A tryptophan on one of the target's helices offers a broad aromatic face amid lysines and arginines. The target is a HicA family toxin from a type II toxin-antitoxin system of the Parcubacteria group, and the binder is an 82-residue helical minibinder. All structures and binding outcomes here come from computation, and none has been measured.

Target sequence: MPEEDKIQRKELWRSLNNVRQGDWEKAGKRLGLDVFRYYGKGDHYVIRDPAYPDPSDYRGLITTVDKALNKISNQKIFKQILNCGIPEDNIWRALKMLK

Starting binder: MRRRRPGEKLTIEEAEELFEFLLSVRDFMGDEEEVRESARELLEMFGDFAEAVEELLRERGYSSEKAREVRRIVREVKRELQ

The two are predicted to dock like this:
């Protein structure tokens, strides 16, 4: 990876404080993941790996996306999606943070 | 993460989650600068984070080179914030 691109990716990582719950919902769908909304104690979304369609199969859970998000929580969500083997730049593009 | 009251201490499980996050940042970003920034933010959010990391390492036996590096970074950043 060129040095200029490494600097840009660090800037994107630091700018994750701007990402909202709805941005993650859209990104999850753009990435082909299963996205479910659960009502009740604050609206939250669950992002799941479609390879595990049974909602009780713990292996399918990628992350939860609460309404109250900050930079650290967004960075954790990003890493949880990355850990599924999805290419880093696909996640940035799904968030509309990279062209 | 549940809502926290002023002065509420991190549990060992919460400290582990946050420490594991710092380890993952170290692996992902490949440099110390981003780990330091994340550690600063955690120390600002949780006044007992450095103490919780020391307790975590004592109880759970993290012995890897990365764990020692992240521990050092947390200690250094805490000192800088004092």
């Amino acid at each position: 990876m060129p040095e200029e691109d490494k600097i840009q990716r660090k800037e994107l990582w630091r700018s994750l404080n701007n990402v909202r719950q709805g941005d993650w919902e859209k990104a999850g769908k753009r990435l082909g993941l299963d996205v479910f909304r659960y009502y009740g104690k604050g609206d939250h979304y669950v992002i799941r790996d479609p390879a595990y369609p049974d909602p009780s199969d713990y292996r399918g859970l990628i992350t939860t996306v609460d309404k109250a998000l900050n930079k650290i929580s967004n960075q954790k969500i990003f890493k949880q999606i990355l850990n599924c083997g999805i290419p880093e730049d696909n996640i940035w593009r799904a968030l509309k943070m990279l062209k | 993460m549940r809502r926290r009251r002023p002065g509420e201490k991190l549990t060992i499980e919460e400290a582990e989650e946050l420490f594991e996050f710092l380890l993952s940042v170290r692996d992902f970003m490949g440099d110390e600068e981003e780990v330091r920034e994340s550690a600063r933010e955690l120390l600002e959010m949780f006044g007992d984070f450095a103490e919780a990391v020391e307790e975590l390492l004592r109880e759970r036996g993290y012995s890897s080179e990365k764990a020692r590096e992240v521990r050092r970074i947390v200690r250094e950043v805490k000192r800088e914030l004092q």

That tryptophan is target W13. The binder's first helix brings F21, F28 and M29 against it, while binder E17, D31, E33, E34 and E41 form salt bridges with the target's K10, R14, K71 and K76. Each round mutates the parent sequence, the best binder so far, and is compared with it.

## Round 1: positions 21, 28 and 33

F21->I/F28->Y/E33->D makes the binder much less likely to bind, by the model. No reliable complex emerges. In the parent, both phenylalanines touch target W13 and E33 pairs with target R14. Removing one ring, adding a hydroxyl to another and shortening the acid could each contribute.

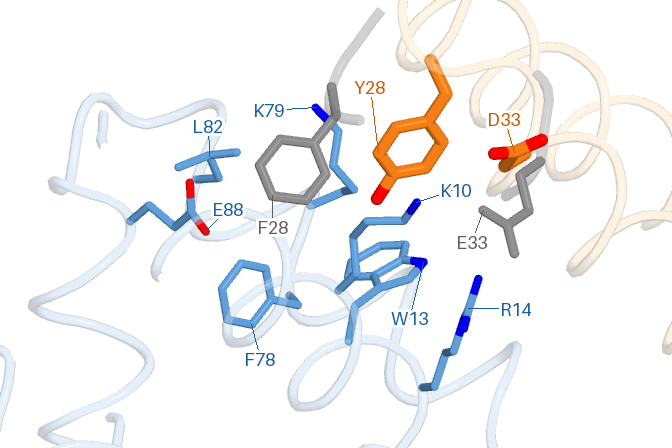
F28->Y and E33->D overlaid on the parent pose near target W13, R14 and L82, with old side chains gray, new ones orange and target residues blue. Only one of the repeated predictions is pictured each time, with dashes for its possible hydrogen bonds; some don't hold up in repeat predictions, and the text doesn't count them.

## Round 2: positions 1 and 29

With M1->L/M29->F, the model finds binding more likely. M1 only grazes target D66, whereas L1 rests against target I72. F29 keeps the methionine's partners, target K10 and W13, and a rigid ring may fit them better. Both mutations enter the parent sequence.

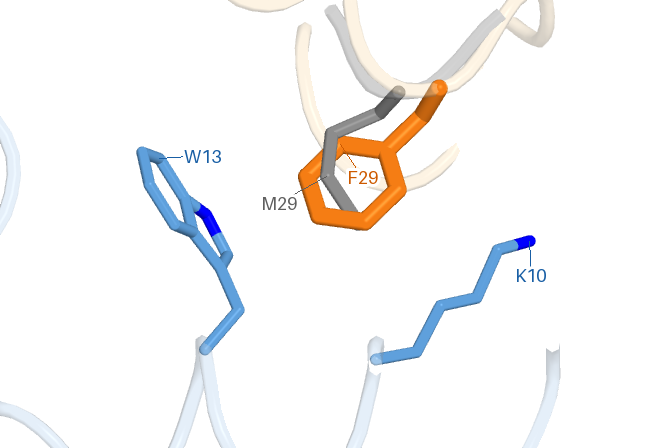
M29->F beside target K10 and W13.

## Round 3: positions 26, 37 and 41

R26->Y/E37->D/E41->D raises the modelled likelihood of binding. On the second helix, E37 scarcely reaches target K71, but D37 forms a salt bridge with it and touches target R14. D41 retains its own bridge to K71, so paired short acids may suit this lysine. Position 26 has no lasting target contact before or after. All three mutations carry forward.

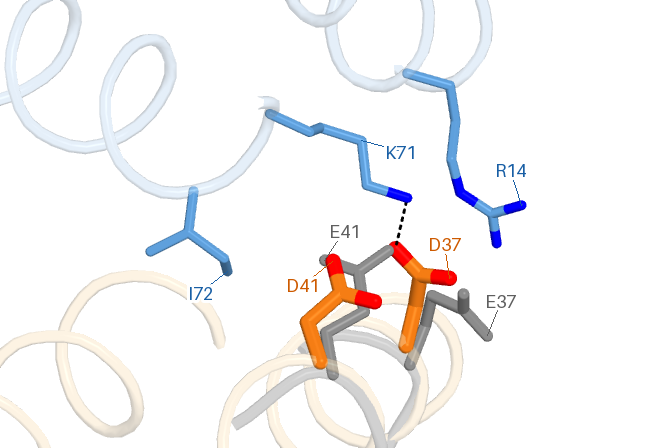
E41->D and E37->D with target R14, K71 and I72.

## Round 4: positions 29, 34 and 42

F29->N/E34->D/L42->H is far less likely to bind, in the model's estimate. The variant has no dependable placement. Polar groups replace F29, next to target W13, and L42, next to target I72, while the acid serving target R14 shortens. Lost hydrophobic contact is a plausible cause.

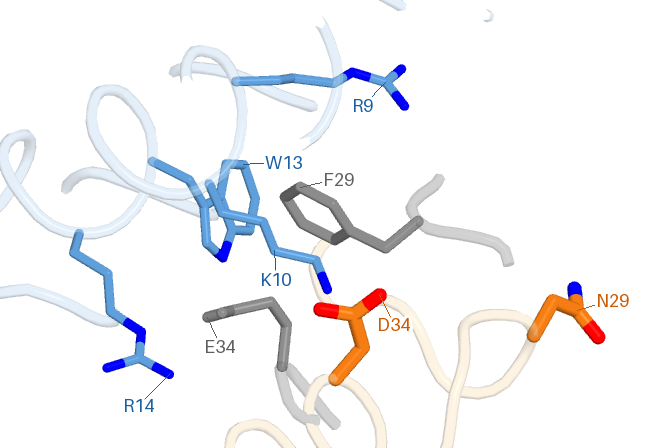
E34->D and F29->N overlaid on the parent pose near target K10, W13 and R14.

## Round 5: positions 17, 28 and 29

For E17->D/F28->N/F29->L, predicted binding becomes much less likely. The model cannot settle on a complex. Neighboring rings that lie against target R9 and W13 disappear together, and the acid paired with target K76 loses reach, so no single cause can be assigned.

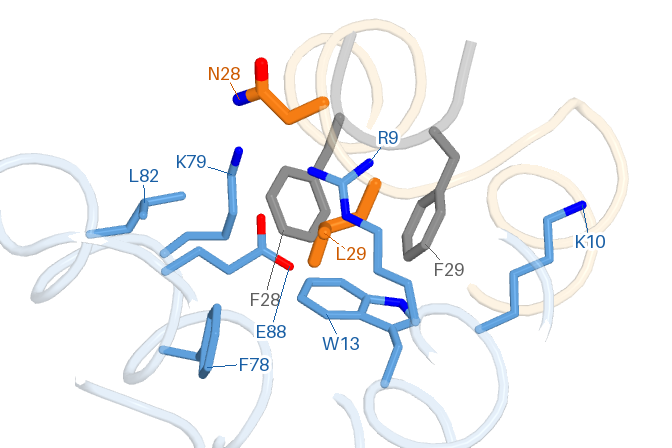
F28->N and F29->L overlaid on the parent pose near target R9, W13 and L82.

## Round 6: positions 21 and 38

F21->Y/S38->A sharply lowers the modelled chance of binding. F21 sits among target W13, I72, Q75 and K76. Tyrosine adds a hydrogen bond to Q75 but leaves W13 and K76, suggesting that accommodating the hydroxyl displaces the ring. A38 loses the serine's faint contacts, and binder E33 loses its bridge to target R14.

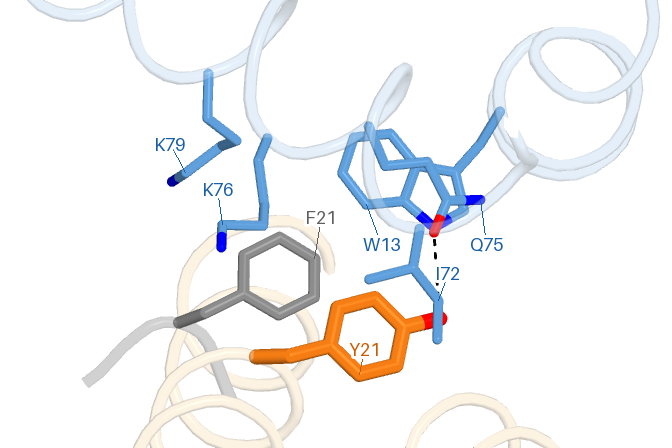
F21->Y among target W13, I72, Q75 and K76.

## Round 7: positions 29 and 41

The model rates F29->V/D41->E much less likely to bind. Valine still touches target W13 but lacks the ring's reach to target R9 and K10. E41 keeps its bridge to target K71 while binder D37 loses its own, perhaps because the longer acid repositions the lysine.

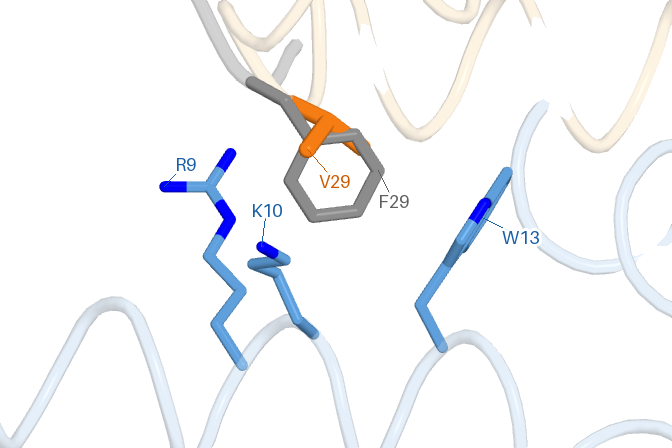
F29->V near target R9, K10 and W13.

## Round 8: positions 21 and 41

F21->I/D41->N leaves a binder far less likely to bind, by the model. Its position on the target is unresolved. Branched isoleucine probably cannot cover the surface from target W13 to K76 as a flat ring does, and neutral asparagine cannot form a salt bridge with target K71.

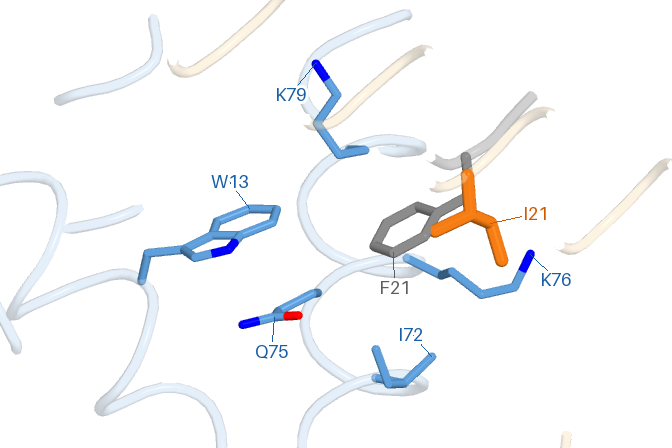
F21->I overlaid on the parent pose among target W13, I72, Q75 and K76.

## Round 9: positions 1, 33 and 34

After L1->V/E33->G/E34->Q, binding is predicted to be much less likely. Both glutamates pair with target R14 in the parent, and E33 also pairs with target K10. Glycine makes no stable contact, glutamine touches only K10, and V1 leaves target I72. Losing charge complementarity probably matters, and glycine may also loosen the helix.

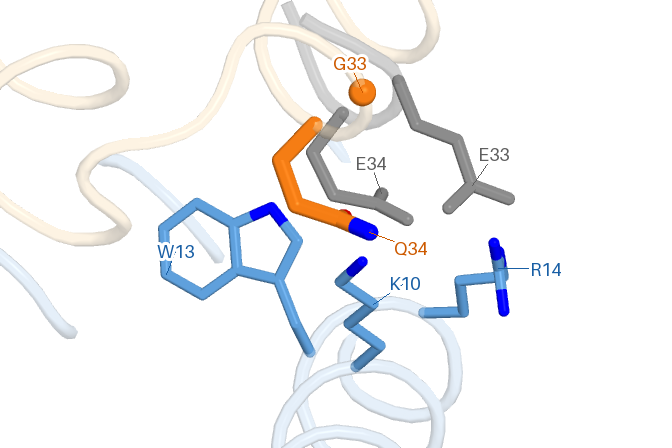
E34->Q and E33->G near target K10, W13 and R14.

## Round 10: positions 21, 28 and 34

F21->Y/F28->L/E34->V greatly reduces the computed likelihood of binding. No trustworthy complex is found. All three original residues touch target W13, so the variant alters much of that ring's surroundings while removing an acid from target R14.

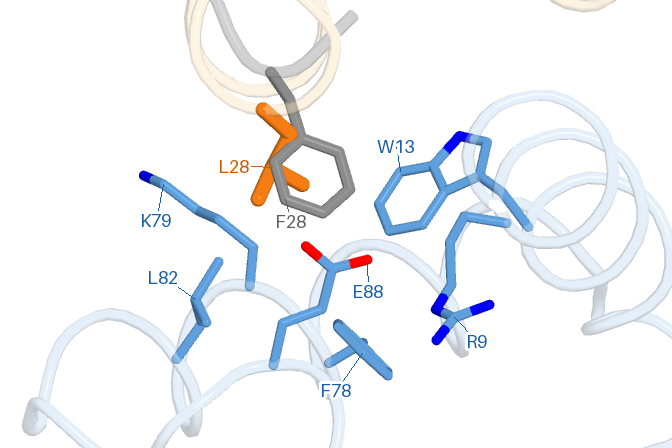
F28->L with target R9, W13, L82 and E88.

## Round 11: positions 1, 25 and 34

By the model, L1->I/V25->I/E34->Y is less likely to bind. I25 makes fuller contact with target W13, and Y34 lies against target K10 and W13 but forfeits the bridge to target R14. I1 disengages, and binder F28 leaves target R9 and W13. The added bulk apparently does not repay these losses.

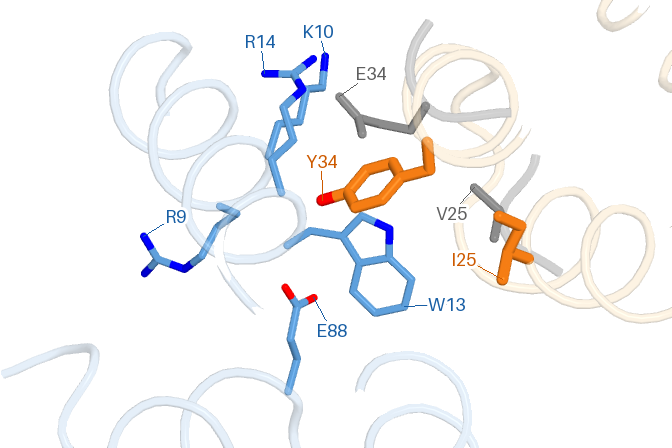
E34->Y and V25->I near target K10, W13 and R14.

## Round 12: positions 28 and 38

F28->W/S38->A is more likely to bind, according to the model. W28 preserves the backbone hydrogen bond to target R9 and the contacts with target W13, L82 and E88, and extends to target F78 and K79. The larger ring plausibly fills this patch better, although A38, which merely brushes target I72, may contribute. Binder E17 and L18 also settle against target K76. Both mutations join the parent sequence.

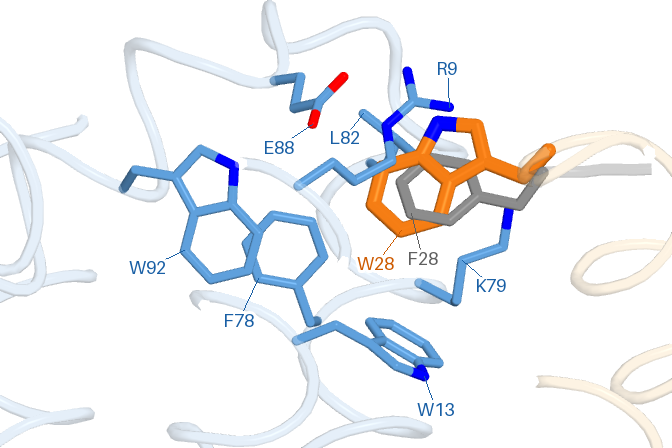
F28->W among target R9, W13, F78, K79, L82 and E88.

## Round 13: positions 18 and 33

With L18->R/E33->K, the modelled chance of binding falls steeply. R18 gives up the leucine's contact with target K76. K33 replaces salt bridges to target K10 and R14 with a positive charge close to R14. Repulsion from this basic surface is a likely explanation.

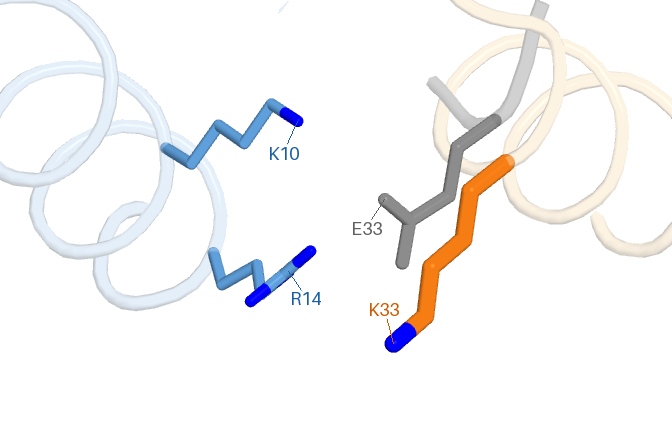
E33->K near target K10 and R14.

## Round 14: positions 24 and 28

S24->W/W28->Q is about as likely to bind as the parent, by the model. Q28 loses the ring's broad contact but adds a side-chain hydrogen bond to target R9. W24 trades a backbone hydrogen bond to target K79 for contact with target W13, K79 and L82. A tryptophan one helical turn away thus seems to compensate, covering part of the same patch. The parent is retained.

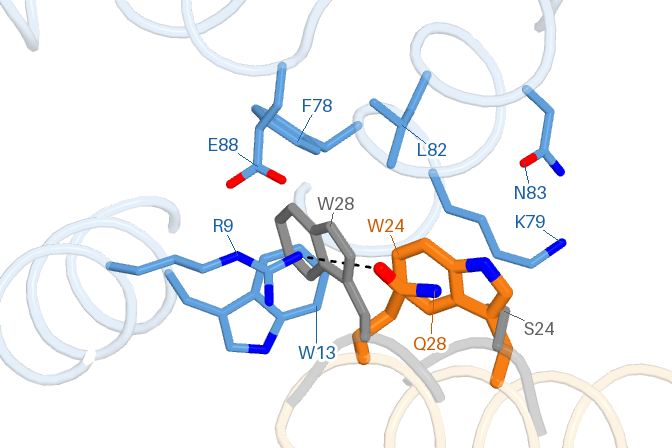
W28->Q and S24->W near target R9, W13, K79 and L82.

## Round 15: positions 21 and 34

F21->Y/E34->A makes binding far less likely in the model. The complex is too uncertain to read contacts from. Alanine removes the acid paired with target R14, and tyrosine again brings a hydroxyl to the ring beside target W13 and I72. Either could be responsible.

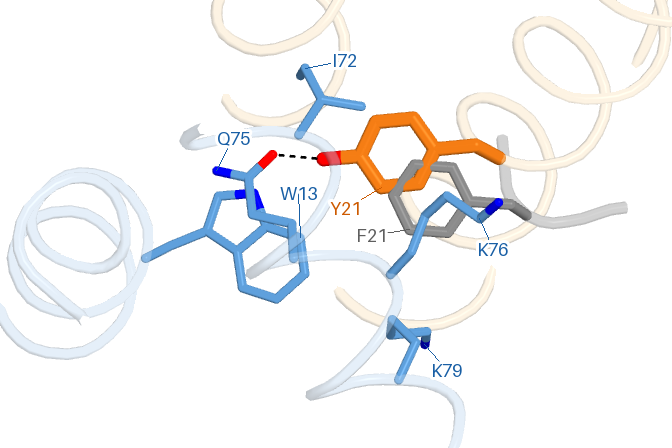
F21->Y with target W13, I72, Q75, K76 and K79.

## Round 16: positions 29, 33 and 38

The prediction for F29->Y/E33->V/A38->N is a much lower chance of binding. Y29 holds target K10 and W13 but loses target R9, and V33 cannot form the bridges to target K10 and R14. N38 gains hydrogen bonds to target W13 and Q75, which apparently do not offset the losses.

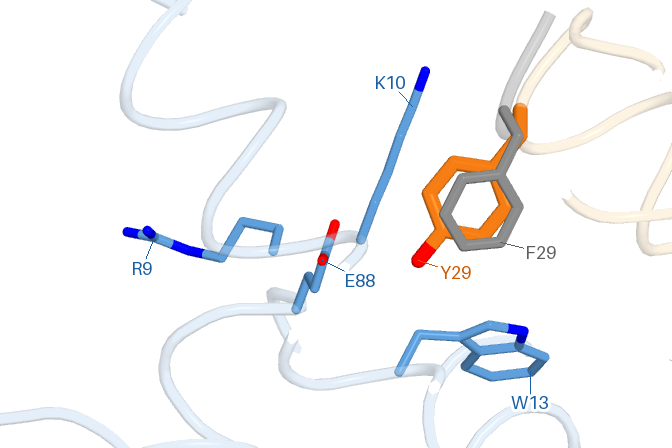
F29->Y near target R9, K10 and W13.

## Round 17: positions 28, 41 and 49

W28->F/D41->E/F49->L comes out less likely to bind, by the model. The smaller ring at 28 no longer reaches target F78 and K79. E41 keeps the aspartate's partners, and position 49 remains out of steady contact with the target. The result supports the larger ring without isolating its effect.

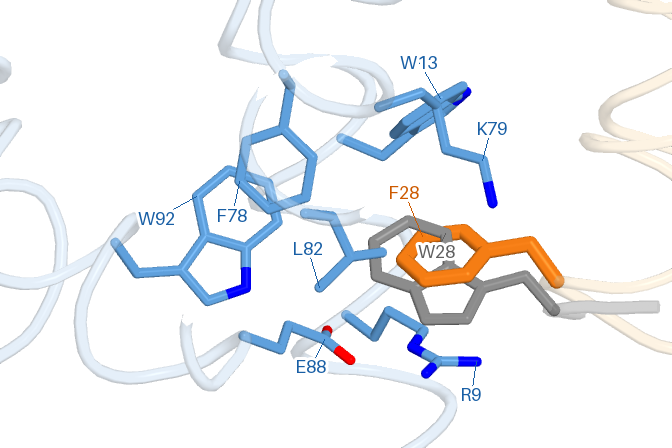
W28->F among target W13, F78, K79 and L82.

## Round 18: positions 34 and 41

The model judges E34->I/D41->A far less likely to bind. I34 retains contact with target K10 but loses target W13 and the bridge to target R14. A41 still touches target I72 but cannot pair with target K71. Nonpolar contact seems a poor substitute for these charges.

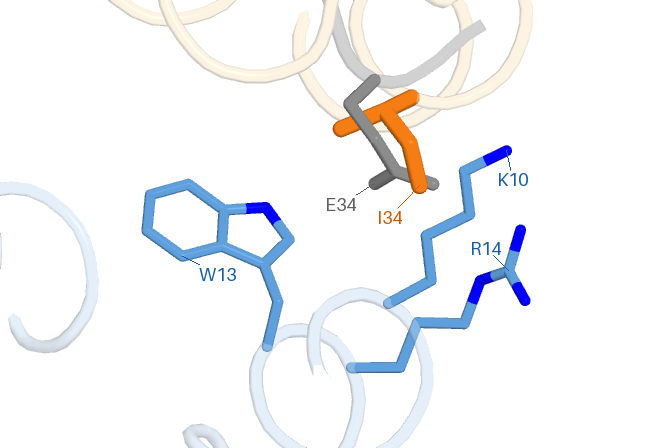
E34->I near target K10, W13 and R14.

## Round 19: positions 1 and 17

L1->F/E17->F lowers the predicted likelihood of binding. F1 keeps the contacts with target I72, S73 and K76 but loses a backbone hydrogen bond to target D66. F17 lies against target K76 and Q80 without the glutamate's salt bridge, and binder L18 leaves K76. The rings may cost more than they add.

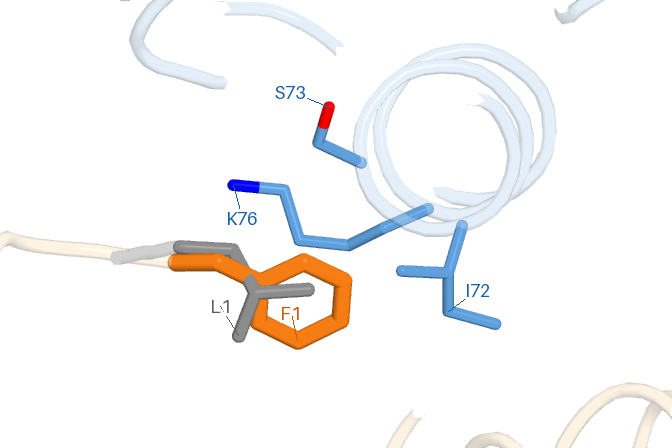
L1->F beside target I72, S73 and K76.

## The resulting binder

The best design is the parent established in round 12, carrying M1->L/R26->Y/F28->W/M29->F/E37->D/S38->A/E41->D. By the model, it is much more likely to bind than the starting sequence, and its interface is predicted with confidence.

Final binder: LRRRRPGEKLTIEEAEELFEFLLSVYDWFGDEEEVRDAARDLLEMFGDFAEAVEELLRERGYSSEKAREVRRIVREVKRELQ

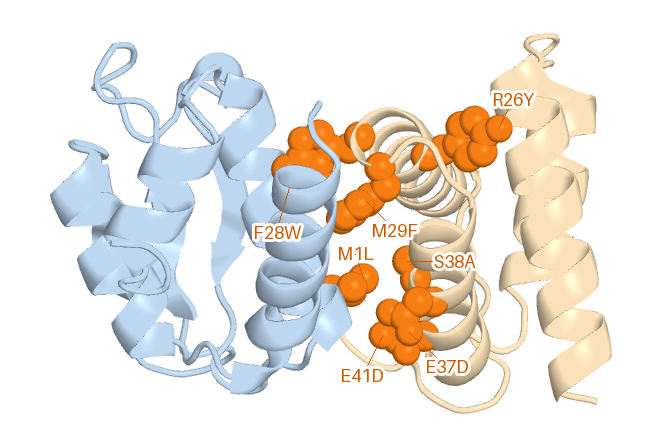
The final complex, with the target pale blue, the binder pale orange and side chains that differ from the start as orange spheres.

## What the predictions favor

The predictions favor aromatic cover around target W13, supplied by the binder's first helix. F21 spans W13, I72, Q75, K76 and K79, and F29 lies against R9, K10 and W13. Tryptophan at binder position 28 reaches the target's F78, K79 and L82, although tryptophan at 24 with glutamine at 28 does about as well.

Around these rings, the model favors acids facing the target's positive charges: binder D31 and E33 for K10, E33 and E34 for R14, D37 and D41 for K71, and E17 for K76. Binder leucines at 1, 18 and 42 add nonpolar contact with target I72 and K76.

The changes to avoid are tyrosine or smaller side chains at binder positions 21 and 29, neutralizing the interface acids, and placing positive charge near target R14. Because every round combines mutations, these preferences are inferences from recurring patterns in the predictions.